The target is the polymerase nucleotidyl transferase domain-containing protein from Mesorhizobium.

Target sequence: MTAGEIAAYLLGCCGSLGRFESYMFGSTLNGIGEDIDILVVGSVGDALSQLKQELQSASECLPLHILYMQSTEVQHTEFVTREKCVPLTQLASSVAV

Starting minibinder sequence: GLYEIDMEKVYALIDEFVEENMTIEEFKELVKEYAKEEAKKMKSPRMARAFEMIAISLAEAEEEERQ

Co-folded model of the target and the binder:
Amino acid sequence: MTAGEIAAYLLGCCGSLGRFESYMFGSTLNGIGEDIDILVVGSVGDALSQLKQELQSASECLPLHILYMQSTEVQHTEFVTREKCVPLTQLASSVAV
Amino acid sequence: GLYEIDMEKVYALIDEFVEENMTIEEFKELVKEYAKEEAKKMKSPRMARAFEMIAISLAEAEEEERQ
Repeated sequence: MTAGEIAAYLLGCCGSLGRFESYMFGSTLNGIGEDIDILVVGSVGDALSQLKQELQSASECLPLHILYMQSTEVQHTEFVTREKCVPLTQLASSVAV
Repeated sequence: GLYEIDMEKVYALIDEFVEENMTIEEFKELVKEYAKEEAKKMKSPRMARAFEMIAISLAEAEEEERQ
């Protein structure tokens, strides 16, 4: 599966994912490696607990490595810029051919 | 498979950095040792390096505030 196909799959099967900003980073963006590195940005709470259950189910088919951060932590560390993270919605939209 | 990391682990290391009055160099060694153990469990060197980068970045910010 390509990065765009993975992103579309996750957005489709994880209904709670749209409540969070989510990104892919790491070598899968370049089609290298098997591990799928995902950043999920959002607050702790019931919505996050539900998302974790959805991601657990999706992981039965995909080797998911998930990093959870709050928005302030992402901004302070500049993680999105430094790791060149790409939003899942952006990746998923590139599959529309 | 699923492997999850949250900031709780990072903050535990930052707490040790502060409580032990570690230098940045000492903290970098602590983080490297911790990242080695996590890399064995994760089977993802990329995620381990991301963890390392986050921890060092926060420790440097803490040090800057302290002067």

All structures and binding effects described here are computed, not measured.

Step 1 makes the substitutions Y11D and M47Q, and the variant is predicted to underperform the starting design. In that design, binder Tyr11 on helix 1 hydrogen-bonds to target Glu73, while binder Met47 on helix 3 rests against target Phe25, Asp37, His65 and Leu67. The variant cannot be placed reliably. Aspartate may repel the glutamate, and glutamine may be too polar for a partly greasy patch. The starting design stays.

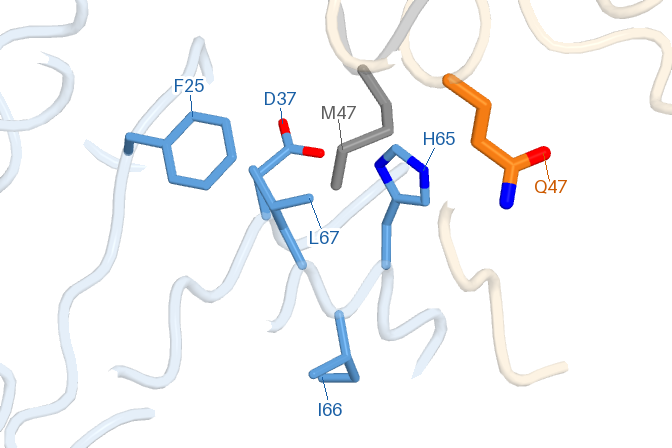
M47Q beside target Phe25, Asp37, His65 and Leu67, with the old side chain gray, the new one orange and target residues blue. Dashes in these pictures mark polar contacts in a single prediction; the description keeps to bonds found in a majority of the models.

In step 2, with S57I introduced, predicted affinity rises. Binder Ser57 on helix 3 only grazes target Thr77 and Arg82, whereas isoleucine settles against both. The larger nonpolar side chain probably buries more of the threonine's methyl group and the arginine's carbon chain. Ile57 is carried forward.

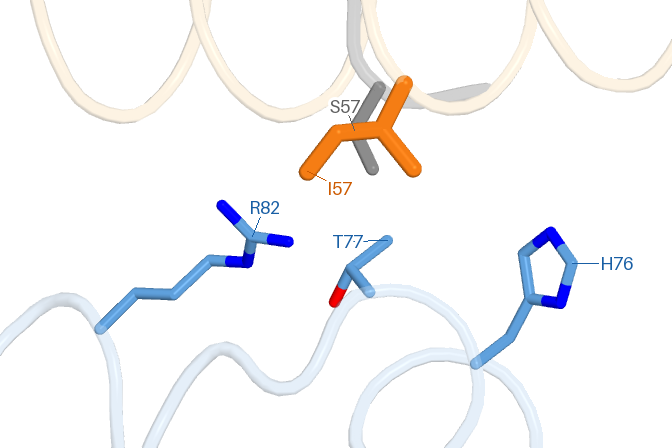
S57I with target His76, Thr77 and Arg82.

In step 3, the A50V and L58F variant seems, as modelled, to bind more strongly than the best design so far. Both positions lie on binder helix 3. Valine keeps alanine's contact with target Phe79 and adds Glu83, while phenylalanine keeps leucine's contacts with target His76 and Thr77 and reaches Glu73. Fuller packing apparently outweighs the loss of binder Met42's backbone hydrogen bond to target His65, and of contacts from binder Met47 and Ile57 to target Leu67 and Arg82, respectively. Both substitutions are kept, though neither can be credited alone.

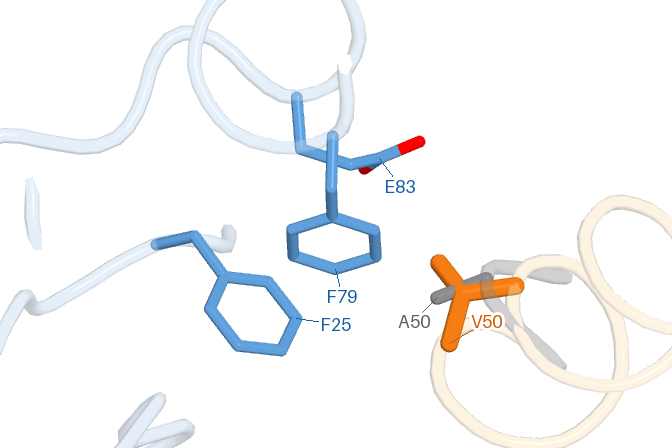
A50V with target Phe25, Phe79 and Glu83.

If L2F and Y11N are applied, as in step 4, binding is expected to go down. On the binder's N-terminal loop, Leu2 touches target Gln56, Ser59, Leu64 and Ile66. Phenylalanine trades Ile66 for Leu55, and binder Gly1 loses its backbone hydrogen bond to target Ser59. Binder Asn11, probably too short to replace tyrosine's hydrogen bond, merely brushes target Glu73. Either change could be responsible, and both are dropped.

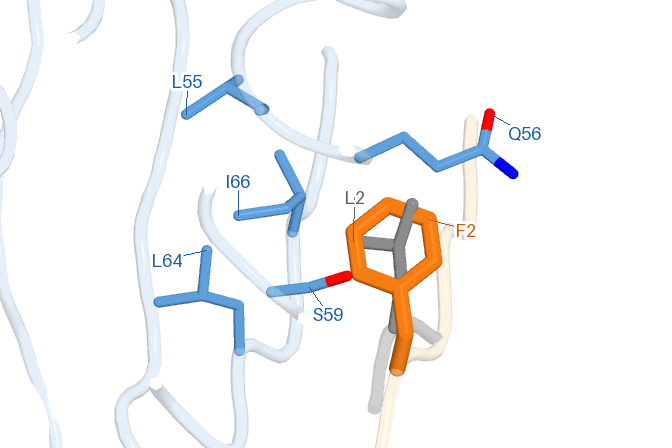
L2F among target Leu55, Gln56, Ser59, Leu64 and Ile66.

Step 5 brings V18I and M42W, which leave the binder's predicted binding about the same. Position 18 on helix 1 has no lasting target contact with either side chain. On helix 2, Met42 leans on target His65, which the bulkier tryptophan scarcely meets. Meanwhile, binder Arg46 gains a salt bridge to target Asp37, and binder Ile57 regains target Arg82. Gains and losses may cancel, and neither substitution is kept.

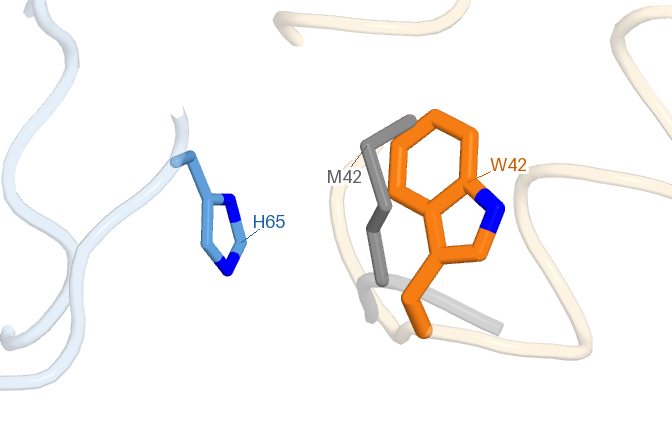
M42W beside target His65.

Step 6 pairs M7H with F58L, and the variant is predicted to fall far short of the best design so far. Beforehand, binder Met7 on helix 1 lies against target Met69 and Glu73, and binder Phe58 covers target Glu73, His76 and Thr77. Afterward, no trustworthy complex emerges. A rigid, polar histidine may fit poorly where flexible methionine sits, and leucine offers less surface than phenylalanine. Met7 and Phe58 remain.

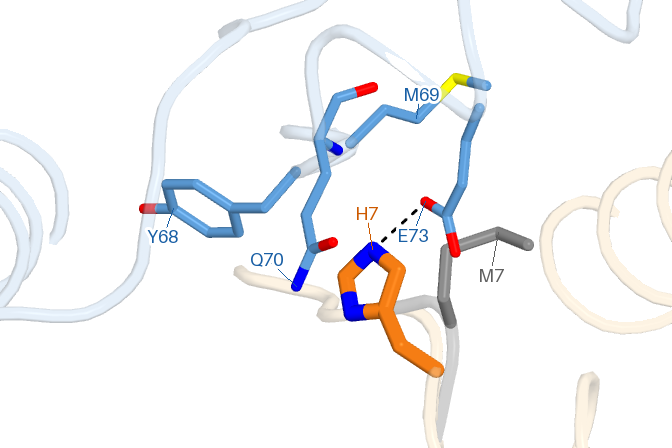
M7H with target Tyr68, Met69, Gln70 and Glu73.

With I57T and F58L introduced in step 7, computed affinity falls. Binder Thr57 touches target Thr77 just as isoleucine does, but with less nonpolar surface. Binder Leu58 holds target His76 and Thr77 and lets go of Glu73. This fits a preference for larger hydrophobic side chains on this stretch of helix 3, although the two effects are not separated. Both substitutions are discarded.

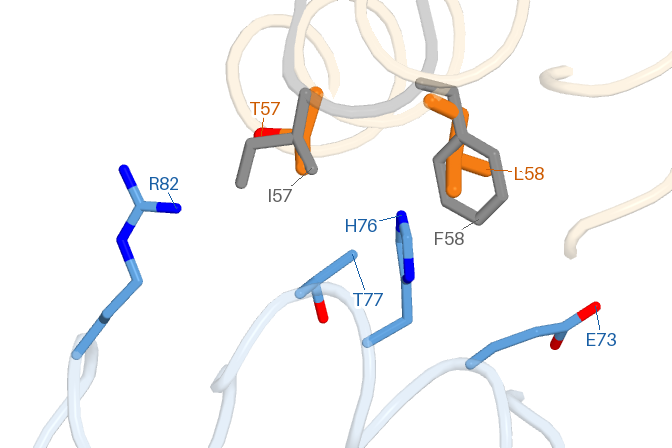
I57T and F58L with target Glu73, His76, Thr77 and Arg82.

In step 8, the M7L and I54V variant appears in the prediction to bind less strongly than the best design so far. Binder Leu7 touches target Leu67 instead of Met69 and Glu73. On binder helix 3, Ile54 spans target Met69 and Phe79, but the shorter valine reaches only Phe79.

The binder also shifts. Its Glu4 and Ile5 lose hydrogen bonds to target Tyr68, its Leu2 exchanges target Leu64 for Leu55, and its Arg46 finds a salt bridge with target Glu34. Uncovering Met69 from both positions may be what unsettles it, so even conservative changes deserve caution. Neither is kept.

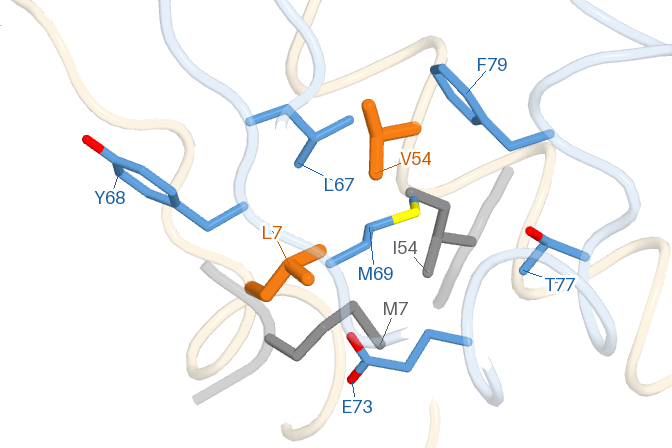
M7L and I54V with target Leu67, Met69, Glu73 and Phe79.

If M7W is applied alone, as in step 9, predicted binding goes down sharply. Methionine's fit against target Met69 and Glu73 gives way to a binder with no dependable placement. The broad, rigid indole ring is probably hard to accommodate. Taken with the histidine and leucine variants, this suggests that the site favors a slender, flexible side chain. Met7 stays.

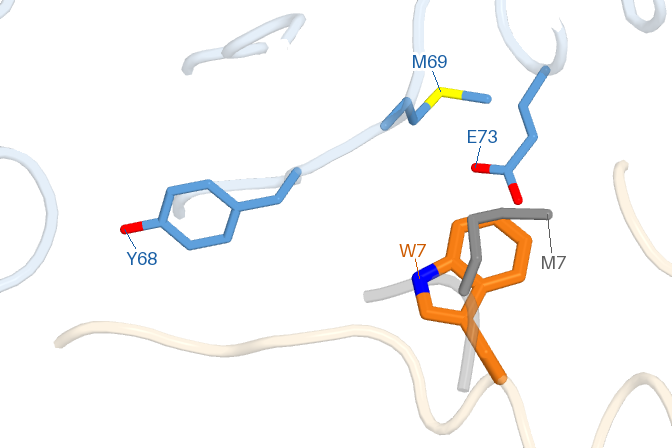
M7W with target Tyr68, Met69 and Glu73.

Step 10 combines Y3K, D6T and E38M, which improve the binder's modelled binding. In the N-terminal loop, Lys3 preserves tyrosine's contact with target His65 and its backbone hydrogen bonds to target Leu64 and Ile66, bonds that need no particular side chain. Binder Thr6 touches target Tyr68 less than aspartate does, and position 38 on helix 2 makes no steady contact before or after.

Elsewhere, binder Arg46 forms a salt bridge with target Asp37, and binder Ile57 recovers target Arg82. The same gains bring no benefit in step 5, so the contacts do not fully explain this result. All three substitutions are carried forward.

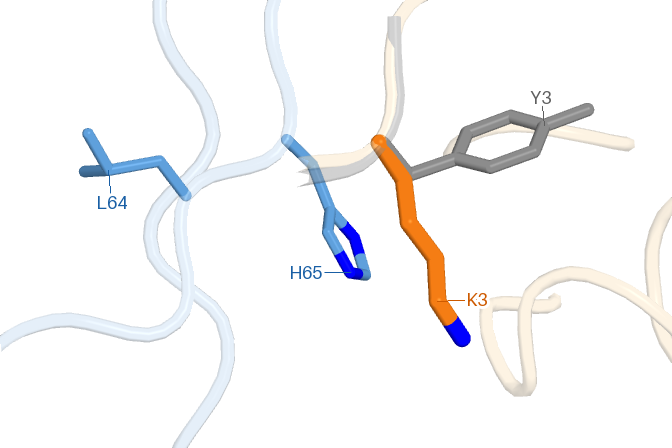
Y3K beside target Leu64 and His65.

Step 11 makes R46K and V50W on helix 3, and the variant is predicted to trail the best design so far by a wide margin. Lysine retains the salt bridge to target Asp37 and packs there, but gives up arginine's contacts with target Phe25 and Gly26. Tryptophan keeps valine's contacts with target Phe79 and Glu83 and extends to Phe25. However, binder Leu2, Met47 and Ile54 lose target Leu64, Phe25 and Met69, respectively. The large ring may crowd its neighbors, though lysine could share the blame. Both are dropped.

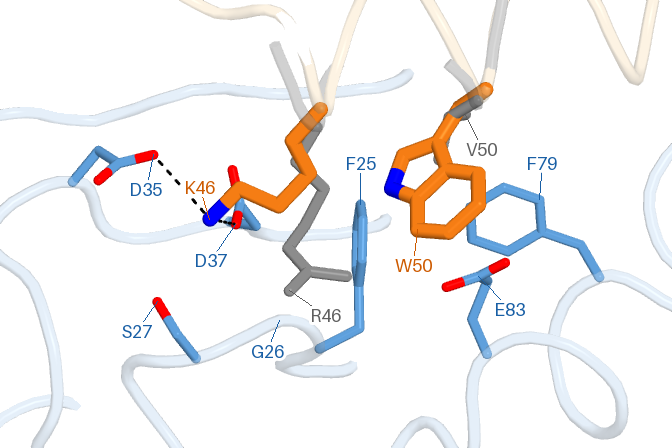
R46K and V50W with target Phe25, Gly26, Asp37, Phe79 and Glu83.

With E4V introduced in step 12, predicted affinity falls steeply. Glu4 in the binder's N-terminal loop both lies against target Tyr68 and hydrogen-bonds to it, while the valine variant yields no convincing bound arrangement. Valine's side chain cannot form a hydrogen bond, which plausibly accounts for the loss. Glu4 is retained.

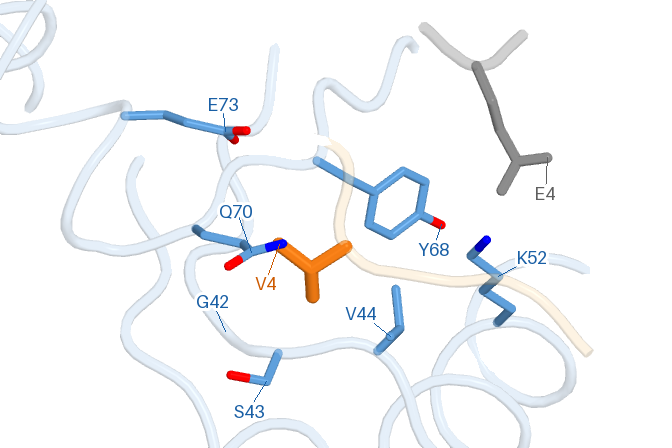
E4V laid onto the earlier design's pose, with target Lys52, Tyr68, Gln70 and Glu73.

In step 13, the L2N and I57S variant seems, by computation, to bind far more weakly than the best design so far. Binder Leu2 had nestled among target Gln56, Ser59, Leu64 and Ile66, and binder Ile57 against target Thr77 and Arg82. With polar replacements, the binder's position becomes uncertain. Hydrophobic packing is probably lost at both sites, and serine reverses the favorable change of step 2. Neither substitution is kept.

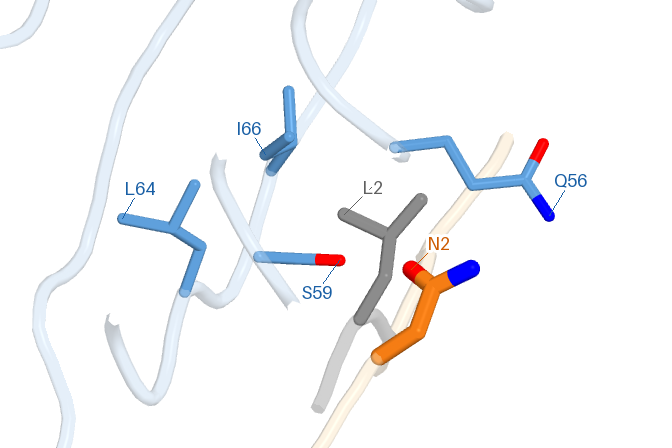
L2N among target Gln56, Ser59, Leu64 and Ile66.

If A48G and A55L are applied, as in step 14, binding is expected to go up greatly. Neither helix 3 position holds a target contact, before or after. Elsewhere, binder Leu2 moves from target Gln56 to Leu55, binder Glu4 adds target Ile66, and binder Tyr11 now packs against target Glu73. Binder Gly1 loses its backbone hydrogen bonds to target Ser59 and Leu64. The substitutions may adjust how the binder's own helices fit together, but the contacts alone do not explain so large a gain. Both are carried forward.

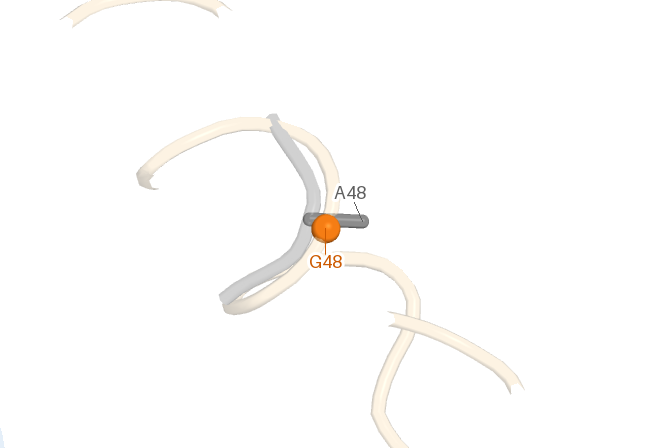
A48G, with no target residue near enough to be drawn.

Step 15 brings E4V and V31A, which worsen the binder's predicted binding. Val4 still touches target Tyr68, but lacks glutamate's hydrogen bond to it and its contact with target Ile66. Position 31 on binder helix 2 has no stable target contact in either form. Binder Gly1 and Leu2 revert to the contacts they gave up in step 14, with Leu2 leaving target Leu55, while binder Met47 and Ile54 lose target His65 and Leu67, respectively. Step 12 makes E4V the likelier cause, and both substitutions are discarded.

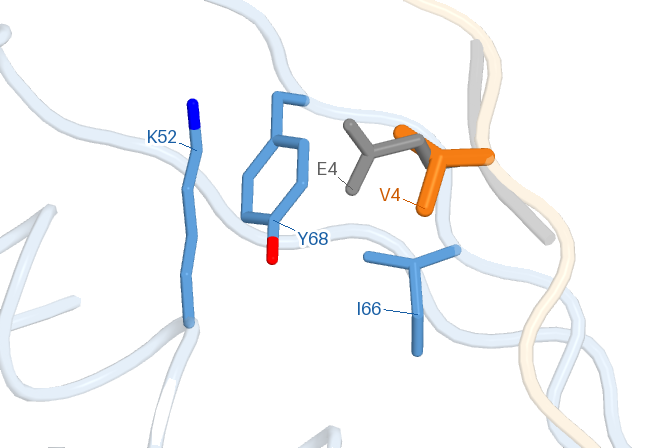
E4V with target Lys52, Ile66 and Tyr68.

Step 16 pairs E4V with P45K, and the variant is predicted to underperform the best design so far. Neither proline nor lysine at position 45 on helix 3 engages the target steadily. Binder Val4 again touches target Tyr68 without the hydrogen bond or the Ile66 contact. Binder Gly1 gains backbone hydrogen bonds to target Ser59, Leu62 and Leu64, but the losses at binder Leu2, Met47 and Ile54 recur. Extra bonds at the chain's tip apparently cannot compensate, and neither substitution is kept.

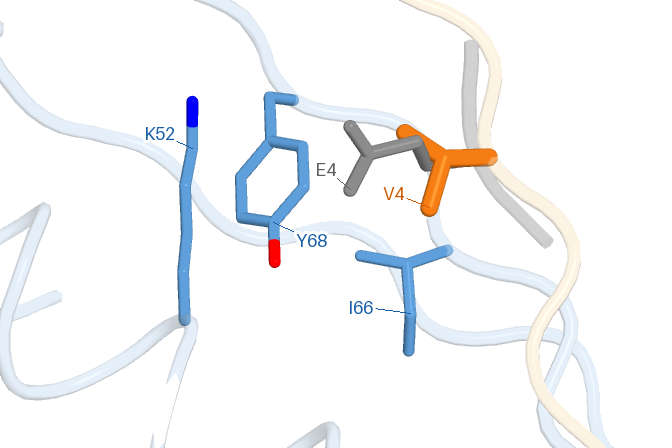
E4V beside target Lys52, Ile66 and Tyr68.

The overall best design comes from step 14 and carries Y3K, D6T, E38M, A48G, A50V, A55L, S57I and L58F. Its interface is modelled with confidence, and it is predicted to bind far better than the start.

Final sequence: GLKEITMEKVYALIDEFVEENMTIEEFKELVKEYAKEMAKKMKSPRMGRVFEMILIIFAEAEEEERQ

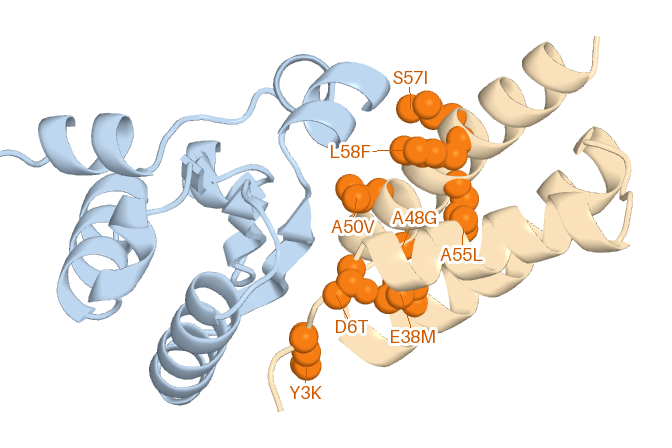
The final complex, with the target pale blue, the binder pale orange and side chains that differ from the start as orange spheres.

For this target, the predictions favor a binder whose N-terminal loop runs along the target strand, with backbone hydrogen bonds from positions 3 and 5 to target Ile66 and Tyr68. Position 3 accepts tyrosine or lysine. Nearby, they favor leucine at 2 against target Leu55 and Ile66, a hydrogen-bonding glutamate at 4 for target Tyr68, flexible methionine at 7 against target Met69, and tyrosine at 11 reaching target Glu73.

On binder helix 3, they favor arginine at 46, bridging to target Asp37 and Glu83, followed by a hydrophobic face. Here binder Met47 meets target Phe25 and His65, binder Val50 and Met53 cover target Phe79, and binder Ile54 meets target Leu67 and Met69. The larger nonpolar choices at 57 and 58, isoleucine and phenylalanine, cover the area around target Thr77. Binder Gly48 and Leu55 are favored as a pair, probably through an indirect effect.

The predictions argue against removing the hydrogen bond at position 4, replacing methionine at 7, making the packing residues smaller or more polar, and combining tryptophan at 50 with lysine at 46.